# Editing a nanobody against a Bacteroidota response regulator

The nanobody covered a patch of helices and loops where hydrophobic side chains lay among charged ones. That surface belonged to the target, a response regulator transcription factor from Bacteroidota.

Target sequence: MKNKRSGEKILIIEDDRELNRNIKEALVAENMQVETVYDGLLAERILSKSQFDCILLDINLPGKNGFDLAKDFRTHNIATPILMISAFSELEDKVHGYEMGADDYITKPFYMRELILKINSLIKRSQNIPVDLQENEIIIAHY

Starting nanobody: EVQLVESGGGVVQPGGSLRLSCVASRIDVSRRWMAWYRQTPGNQRDWLATILRLGTLVYADSVKGRFTVSRDNAKNTVYLQMNSLRPEDTALYYCRDLLHDYWGQGTLVTVSS

Predicted starting complex, target first:
């Protein structure tokens, strides 16, 4: 039998072990490939070595907070979707996440179905950005 | 070298409409987090609306339902359509590239009877 196409690859960056596991289990049930990390500095190292189709990023992390991690990641990668996860629901906190390069924001507590729908929407919209227009080929895309 | 140039400001009666433009150079607005702010004298710039890189639109409560942000990728331009304008909307309006913190020089909107 020919190999199945791999599912989308997701990185979960969340220090709450139980929540991280629950998210992982839900995403694996959706045929996604999931990596998990519990620390902002470890997450930064993983992101320097591996490519993902979507990043789930909690703001409150040991090592390096999620806002700083997103900002630093965006200096090198503007394409990979980032979904921020936070207990903070104020519009100001969401706007701050967007200023750091998040593509969407979900507040705790959330339904797993809502999370999955947001992940799928971000991946789909990211794939609909002109993929022929890589960051390093902007001049070609202009014409 | 990035430049953001706002235009379309002017004087309008209460209840009127204006469309602001922000023309970008040296960046591609279709791949950016682009936002509109406004400022009255003596105050900090207030965030109004953002068009996220992937197309999601976000608005401050004070303008939701009255203002619409959009972009035209062919013209490398971001727009702010402002409807049902009020005297308190009188301000200098700026566009901003959020991620790289580039700002335009602003365009003045005056709403007076």
């Amino acid at each position: 039998m020919k190999n199945k196409r791999s599912g989308e690859k997701i990185l979960i960056i969340e220090d709450d072990r139980e929540l991280n596991r629950n998210i992982k289990e839900a995403l694996v049930a959706e045929n996604m490939q999931v990596e998990t990390v519990y620390d902002g500095l470890l997450a930064e190292r993983i992101l320097s070595k591996s490519q993902f189709d979507c990043i789930l990023l909690d703001i409150n992390l040991p090592g390096k907070n999620g806002f700083d991690l997103a900002k630093d990641f965006r200096t090198h990668n503007i394409a990979t979707p980032i979904l921020m996860i936070s207990a903070f629901s104020e519009l100001e906190d969401k706007v701050h996440g967007y200023e750091m390069g998040a593509d969407d924001y979900i507040t705790k507590p959330f339904y797993m179905r809502e999370l999955i729908l947001k992940i799928n929407s971000l991946i789909k919209r990211s794939q609909n950005i002109p993929v022929d227009l890589q960051e390093n080929e902007i001049i070609i895309a202009h014409y | 070298e990035v430049q953001l140039v706002e235009s379309g400001g002017g004087v309008v009666q209460p209840g009127g409409s204006l469309r602001l433009s922000c023309v970008a150079s040296r960046i591609d607005v279709s791949r950016r987090w682009m936002a509109w702010y406004r400022q009255t004298p003596g105050n900090q710039r207030d965030w109004l609306a953002t068009i996220l890189r992937l197309g999601t639109l976000v608005y401050a409560d004070s303008v939701k339902g009255r203002f619409t942000v959009s972009r035209d990728n062919a013209k490398n331009t971001v727009y702010l359509q402002m409807n049902s304008l009020r005297p308190e909307d009188t301000a200098l309006y700026y566009c901003r590239d959020l991620l790289h913190d580039y700002w335009g020089q602003g365009t003045l909107v005056t709403v007076s009877s």

All structures and binding changes described here were computed, not measured. Residues are numbered sequentially along each chain, not by an antibody scheme.

In the starting binder, Leu52, Val58 and Leu98 surrounded target Tyr98, while framework Trp47 rested on target Leu91 and Val95. Binder Tyr37 and Arg96 made polar contacts with target Glu99, binder Arg53 paired with target Asp103, and binder Trp33 hydrogen-bonded to the backbone of target Ala102. Every edit was made to the binder.

## Leucine 54 to phenylalanine, threonine 56 to glycine, valine 58 to leucine and leucine 99 to isoleucine

These four edits gave a better predicted binder, which became the running best. In CDR2, Phe54 kept leucine's contacts with target Asp103, Arg125 and Ser126 and also reached Leu122, although positions 54 and 56 both lost hydrogen bonds to Arg125. Leu58 stayed against target Tyr98. In CDR3, Ile99 only grazed target Arg74, where leucine had packed, and binder Arg53 lost its packing against target Ala79. Added hydrophobic contact may have outweighed the losses, but no single edit could be credited.

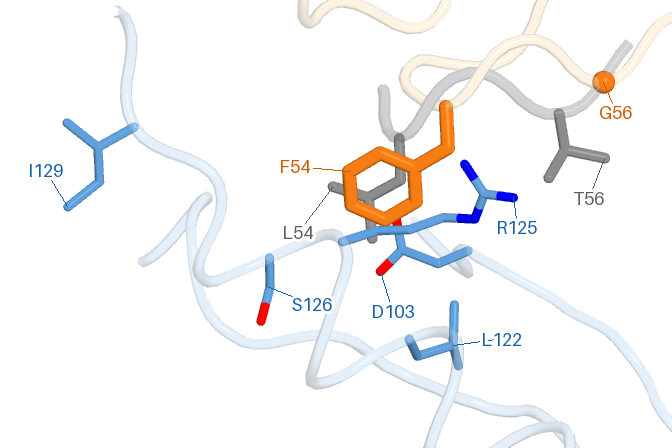
Leucine 54 to phenylalanine and threonine 56 to glycine near target Asp103, Leu122 and Arg125, with old side chains gray, new ones orange and target residues blue. Only one of the repeated predictions is pictured each time, with dashes for its possible hydrogen bonds; the text goes by what most predictions agree on, which may be fewer bonds.

## Aspartate 28 to asparagine

With asparagine at position 28, predicted affinity fell, and the edit was dropped. The CDR1 aspartate had made no lasting contact, and its neutral replacement merely brushed target Glu135 and Asn136. Such light contacts did not explain the decrease.

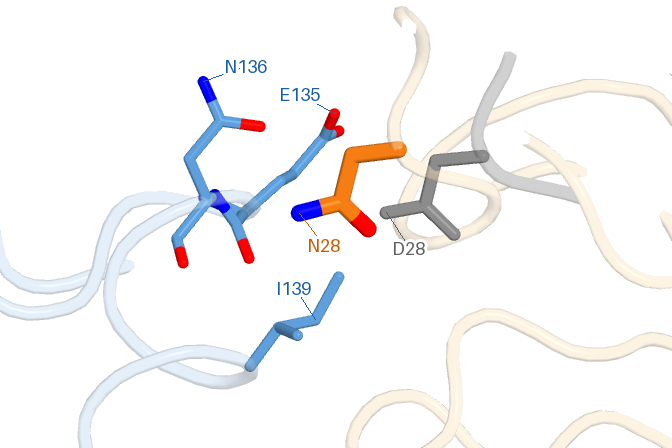
Aspartate 28 to asparagine near target Glu135, Asn136 and Ile139.

## Phenylalanine 54 to leucine and leucine 98 to glutamate

This pair made a far poorer predicted binder and was discarded. The variant could not be placed reliably on the target. In the running best, Phe54 had reached target Leu122, and Leu98 in CDR3 had lain against target Glu99. Glutamate at 98 would bring two negative charges together, a plausible cause, though it was not tested alone.

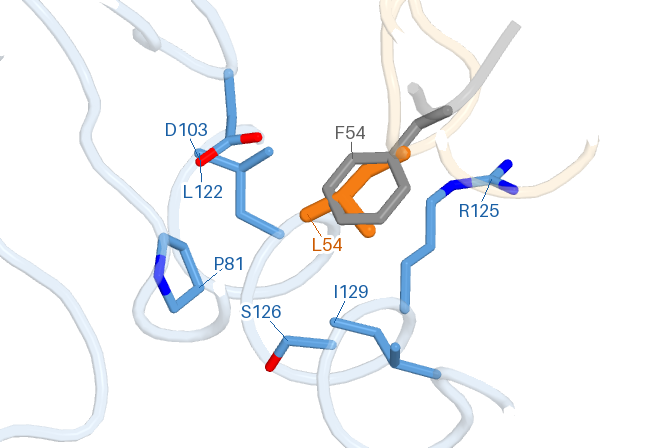
Phenylalanine 54 to leucine near target Pro81, Asp103, Leu122 and Arg125.

## Arginine 31 to phenylalanine, tryptophan 33 to phenylalanine, leucine 52 to tyrosine and phenylalanine 54 to tyrosine

Predicted affinity decreased sharply with these aromatic replacements, and none was kept. No dependable pose emerged. Trp33 in CDR1 had contacted target Ile78 and Gly101 and bonded to the Ala102 backbone, and phenylalanine lacks its ring hydrogen-bond donor. The tyrosines might also have crowded target Tyr98 and Leu122, whereas Arg31 had no stable contact to lose. Their separate effects remained unknown.

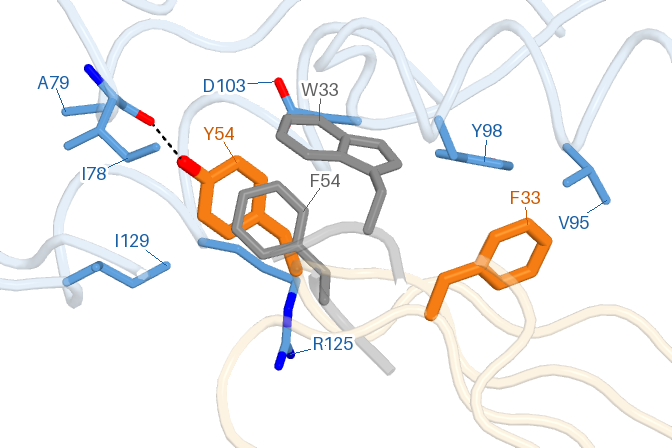
Phenylalanine 54 to tyrosine and tryptophan 33 to phenylalanine near target Ile78, Tyr98, Asp103 and Arg125.

## Arginine 32 to serine

Serine at position 32 produced a much poorer predicted binder, so arginine stayed. The binding pose became uncertain even though Arg32 had no steady partner on the target. It may have supported the shape of CDR1 beside Trp33, but the contacts offered no explanation.

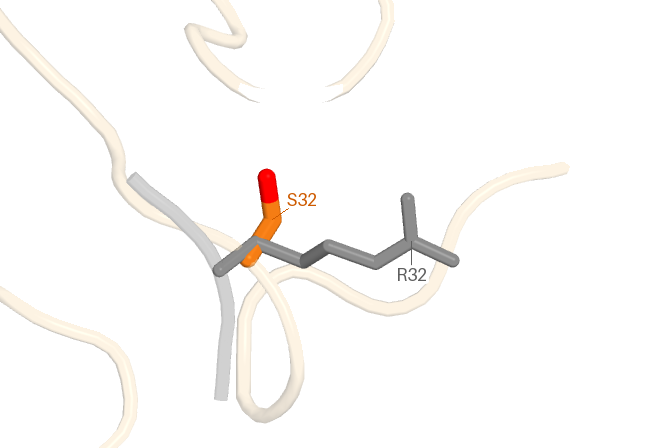
Arginine 32 to serine, with no target residue near enough to be drawn.

## Phenylalanine 54 to lysine

Predicted affinity fell steeply with lysine at 54, and the running best stood. The variant had no trustworthy pose. Phenylalanine had fitted among target Asp103, Leu122, Arg125 and Ser126. Although Asp103 offered an opposite charge, burying lysine beside a leucine and a positive arginine was probably costly.

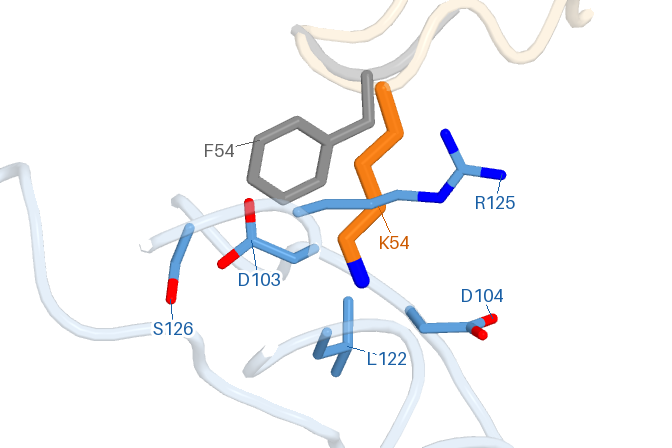
Phenylalanine 54 to lysine, laid onto the earlier design's pose, near target Asp103, Leu122 and Arg125.

## Arginine 31 to glutamate, phenylalanine 54 to histidine, leucine 58 to valine and tyrosine 59 to methionine

The variant with these edits was a far poorer predicted binder and was set aside. Its position on the target was unresolved. Histidine would offer target Leu122 a more polar ring, and valine would offer target Tyr98 less surface. Binder Arg31 had lacked a steady contact, and Tyr59 had only skimmed target Leu91. Any of the four could have contributed.

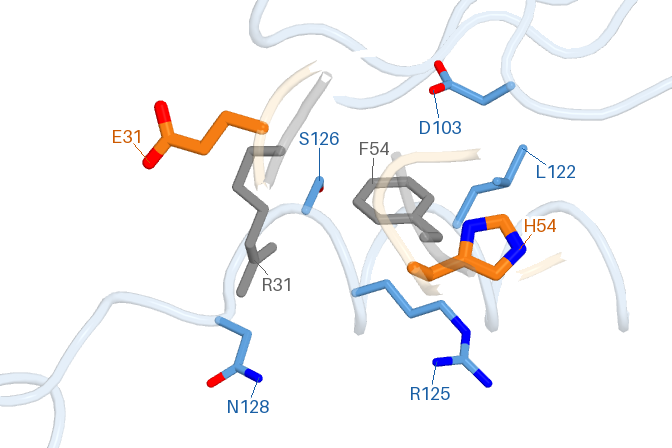
Phenylalanine 54 to histidine and arginine 31 to glutamate, laid onto the earlier design's pose, near target Leu122, Arg125 and Asn128.

## Arginine 31 to methionine, leucine 52 to phenylalanine, arginine 53 to serine and isoleucine 99 to alanine

A large decrease in predicted affinity followed, leaving the running best unchanged. With no reliable pose, only the old contacts gave clues. Arg53 in CDR2 had formed a salt bridge with target Asp103 and a hydrogen bond to the Ile78 backbone, a combination beyond a short, neutral serine. Phenylalanine at 52 might also have crowded target Tyr98, while positions 31 and 99 had little contact to lose.

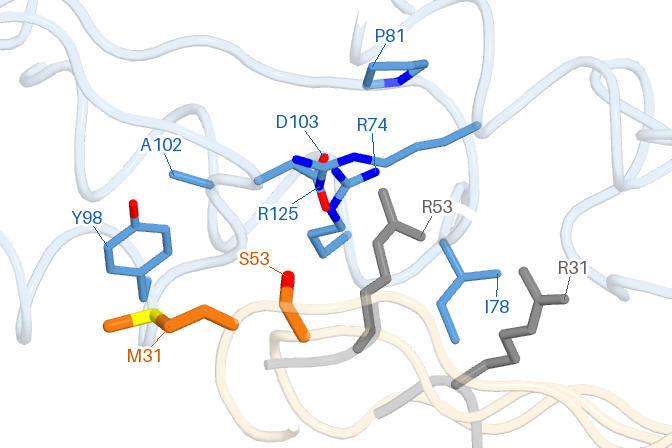
Arginine 53 to serine and arginine 31 to methionine near target Arg74, Ile78 and Asp103.

## Leucine 52 to alanine

Predicted affinity rose with alanine at 52, making this variant the running best. The smaller CDR2 residue still touched target Tyr98. Binder Thr50 now met that ring too, and binder Leu58 gained contacts with target Lys94 and Val95. Trimming one side chain apparently let its neighbours settle closer to the helix.

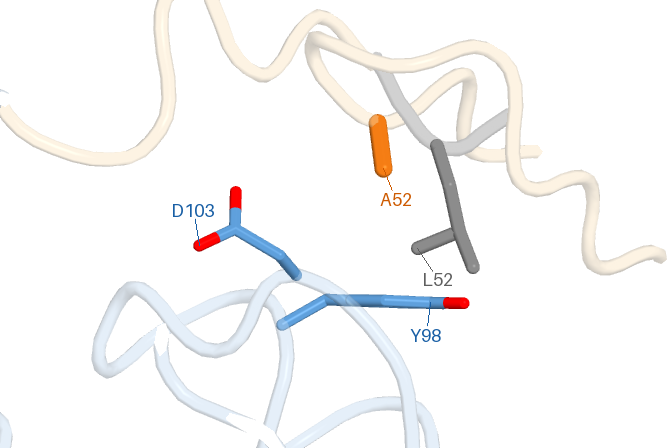
Leucine 52 to alanine near target Tyr98 and Asp103.

## Phenylalanine 54 to glutamine

Glutamine at 54 gave a much poorer predicted binder and was rejected. No convincing pose was found. In the running best, Phe54 had kept its packing and regained the backbone hydrogen bond to target Arg125. Glutamine could in principle make that same bond, so the loss of hydrophobic surface against target Leu122 seemed the likelier cause.

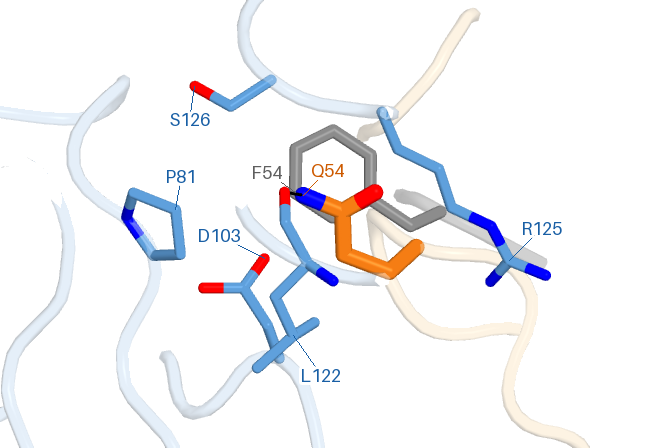
Phenylalanine 54 to glutamine near target Pro81, Leu122 and Arg125.

## Arginine 26 to leucine and arginine 53 to isoleucine

When both arginines were replaced, predicted affinity fell greatly, and neither edit was retained. The variant's placement was uncertain. Arg26 in CDR1 had no stable contact, whereas Arg53 had linked target Asp103 and the Ile78 backbone. Those bonds may have been worth more than any relief from the like charge of target Arg74, although position 53 was not edited alone.

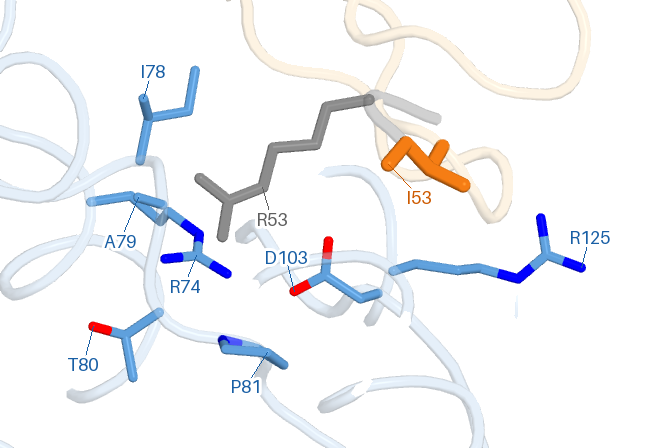
Arginine 53 to isoleucine near target Arg74, Ile78 and Asp103.

## Phenylalanine 54 to tyrosine

The tyrosine variant was a poorer predicted binder, so phenylalanine remained. Tyr54 preserved the contacts with target Asp103, Arg125 and Ser126, including the backbone hydrogen bond, but lost Leu122 as the pose shifted. The extra hydroxyl probably fitted badly at the hydrophobic end of the site.

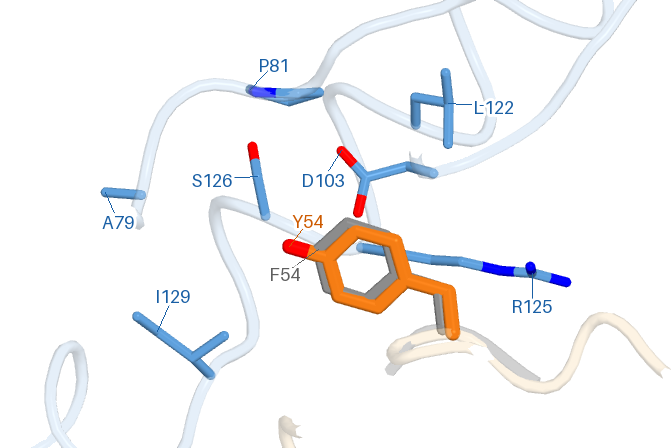
Phenylalanine 54 to tyrosine near target Asp103, Leu122, Arg125 and Ser126.

## Phenylalanine 54 to leucine

Restoring leucine at 54 left predicted affinity about the same, and the running best kept phenylalanine. Leucine matched the ring's contacts and added target Pro81, while binder Arg53 regained target Ala79. The site thus appeared to need hydrophobicity more than aromaticity. This also pointed toward glutamate 98 as the problem in the earlier pair, although that variant had carried leucine at 52.

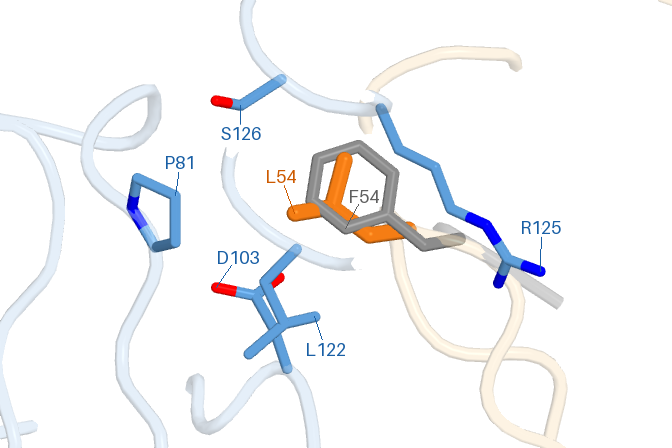
Phenylalanine 54 to leucine near target Pro81, Leu122 and Ser126.

## Aspartate 28 to asparagine

On this running best, asparagine at 28 made no appreciable difference to predicted affinity and was not adopted. Aspartate again had no steady contact, and asparagine only grazed target Asp132. The same edit had lowered predicted affinity earlier, suggesting that its effect depended on the rest of the design.

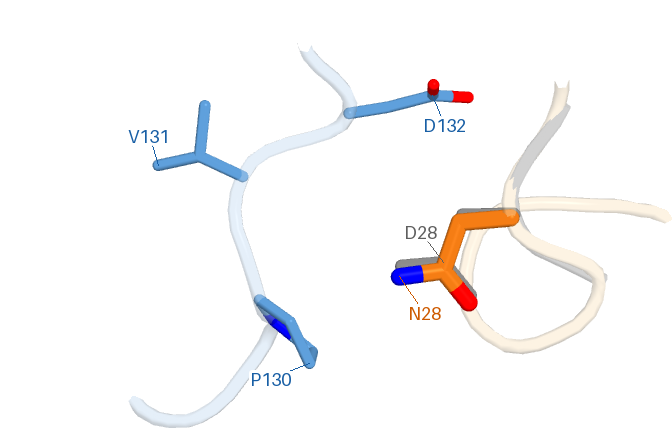
Aspartate 28 to asparagine, with the old binder laid onto the new pose, near target Pro130, Val131 and Asp132.

## Arginine 31 to leucine and histidine 100 to phenylalanine

Predicted affinity increased with this pair, and both edits entered the running best. In CDR1, Arg31 had brushed target Pro130 and Leu133, whereas Leu31 nestled against Ile129 and Leu133. In CDR3, His100 had made no lasting contact, but Phe100 rested on target Ile78. Both added hydrophobic contact, so either or both could have driven the gain.

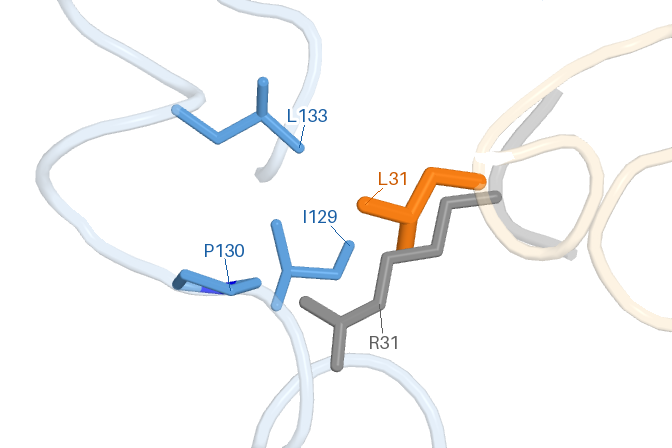
Arginine 31 to leucine, with the old binder laid onto the new pose, near target Ile129, Pro130 and Leu133.

## What this target wants from a binder

That last variant was the best overall and a far better predicted binder than the start, with moderate confidence in its modelled interface. Its new residues were Leu31, Ala52, Phe54, Gly56, Leu58, Ile99 and Phe100.

Final sequence: EVQLVESGGGVVQPGGSLRLSCVASRIDVSLRWMAWYRQTPGNQRDWLATIARFGGLLYADSVKGRFTVSRDNAKNTVYLQMNSLRPEDTALYYCRDLIFDYWGQGTLVTVSS

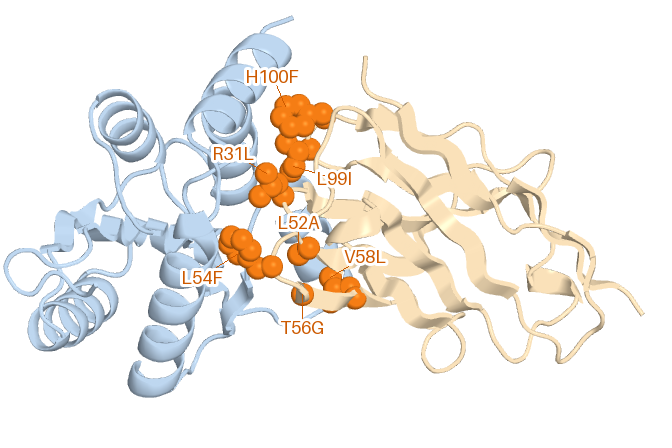
The whole final complex, with the target pale blue, the binder pale orange and side chains that differ from the start as orange spheres.

The predictions favored close packing along the target helix bearing Leu91, Val95 and Tyr98, supplied by binder Trp47, Thr50, Leu58 and a small residue at 52. At binder position 54, they favored phenylalanine or leucine against target Leu122. Hydrophobic residues at 31 and 100, tested as a pair, extended the interface onto target Ile129, Leu133 and Ile78.

The favored design also kept its polar links: binder Trp33 to the target Ala102 backbone, binder Tyr37 to target Glu99, and binder Arg53 to target Asp103 and the Ile78 backbone. None of these was tested alone.

The predictions argued against lysine or glutamine at 54, less strongly against tyrosine there, and against serine in place of Arg32 despite its lack of steady contacts. More tentatively, combined edits counselled against an acid at 98, a bulky ring at 52 and the loss of Trp33 or Arg53.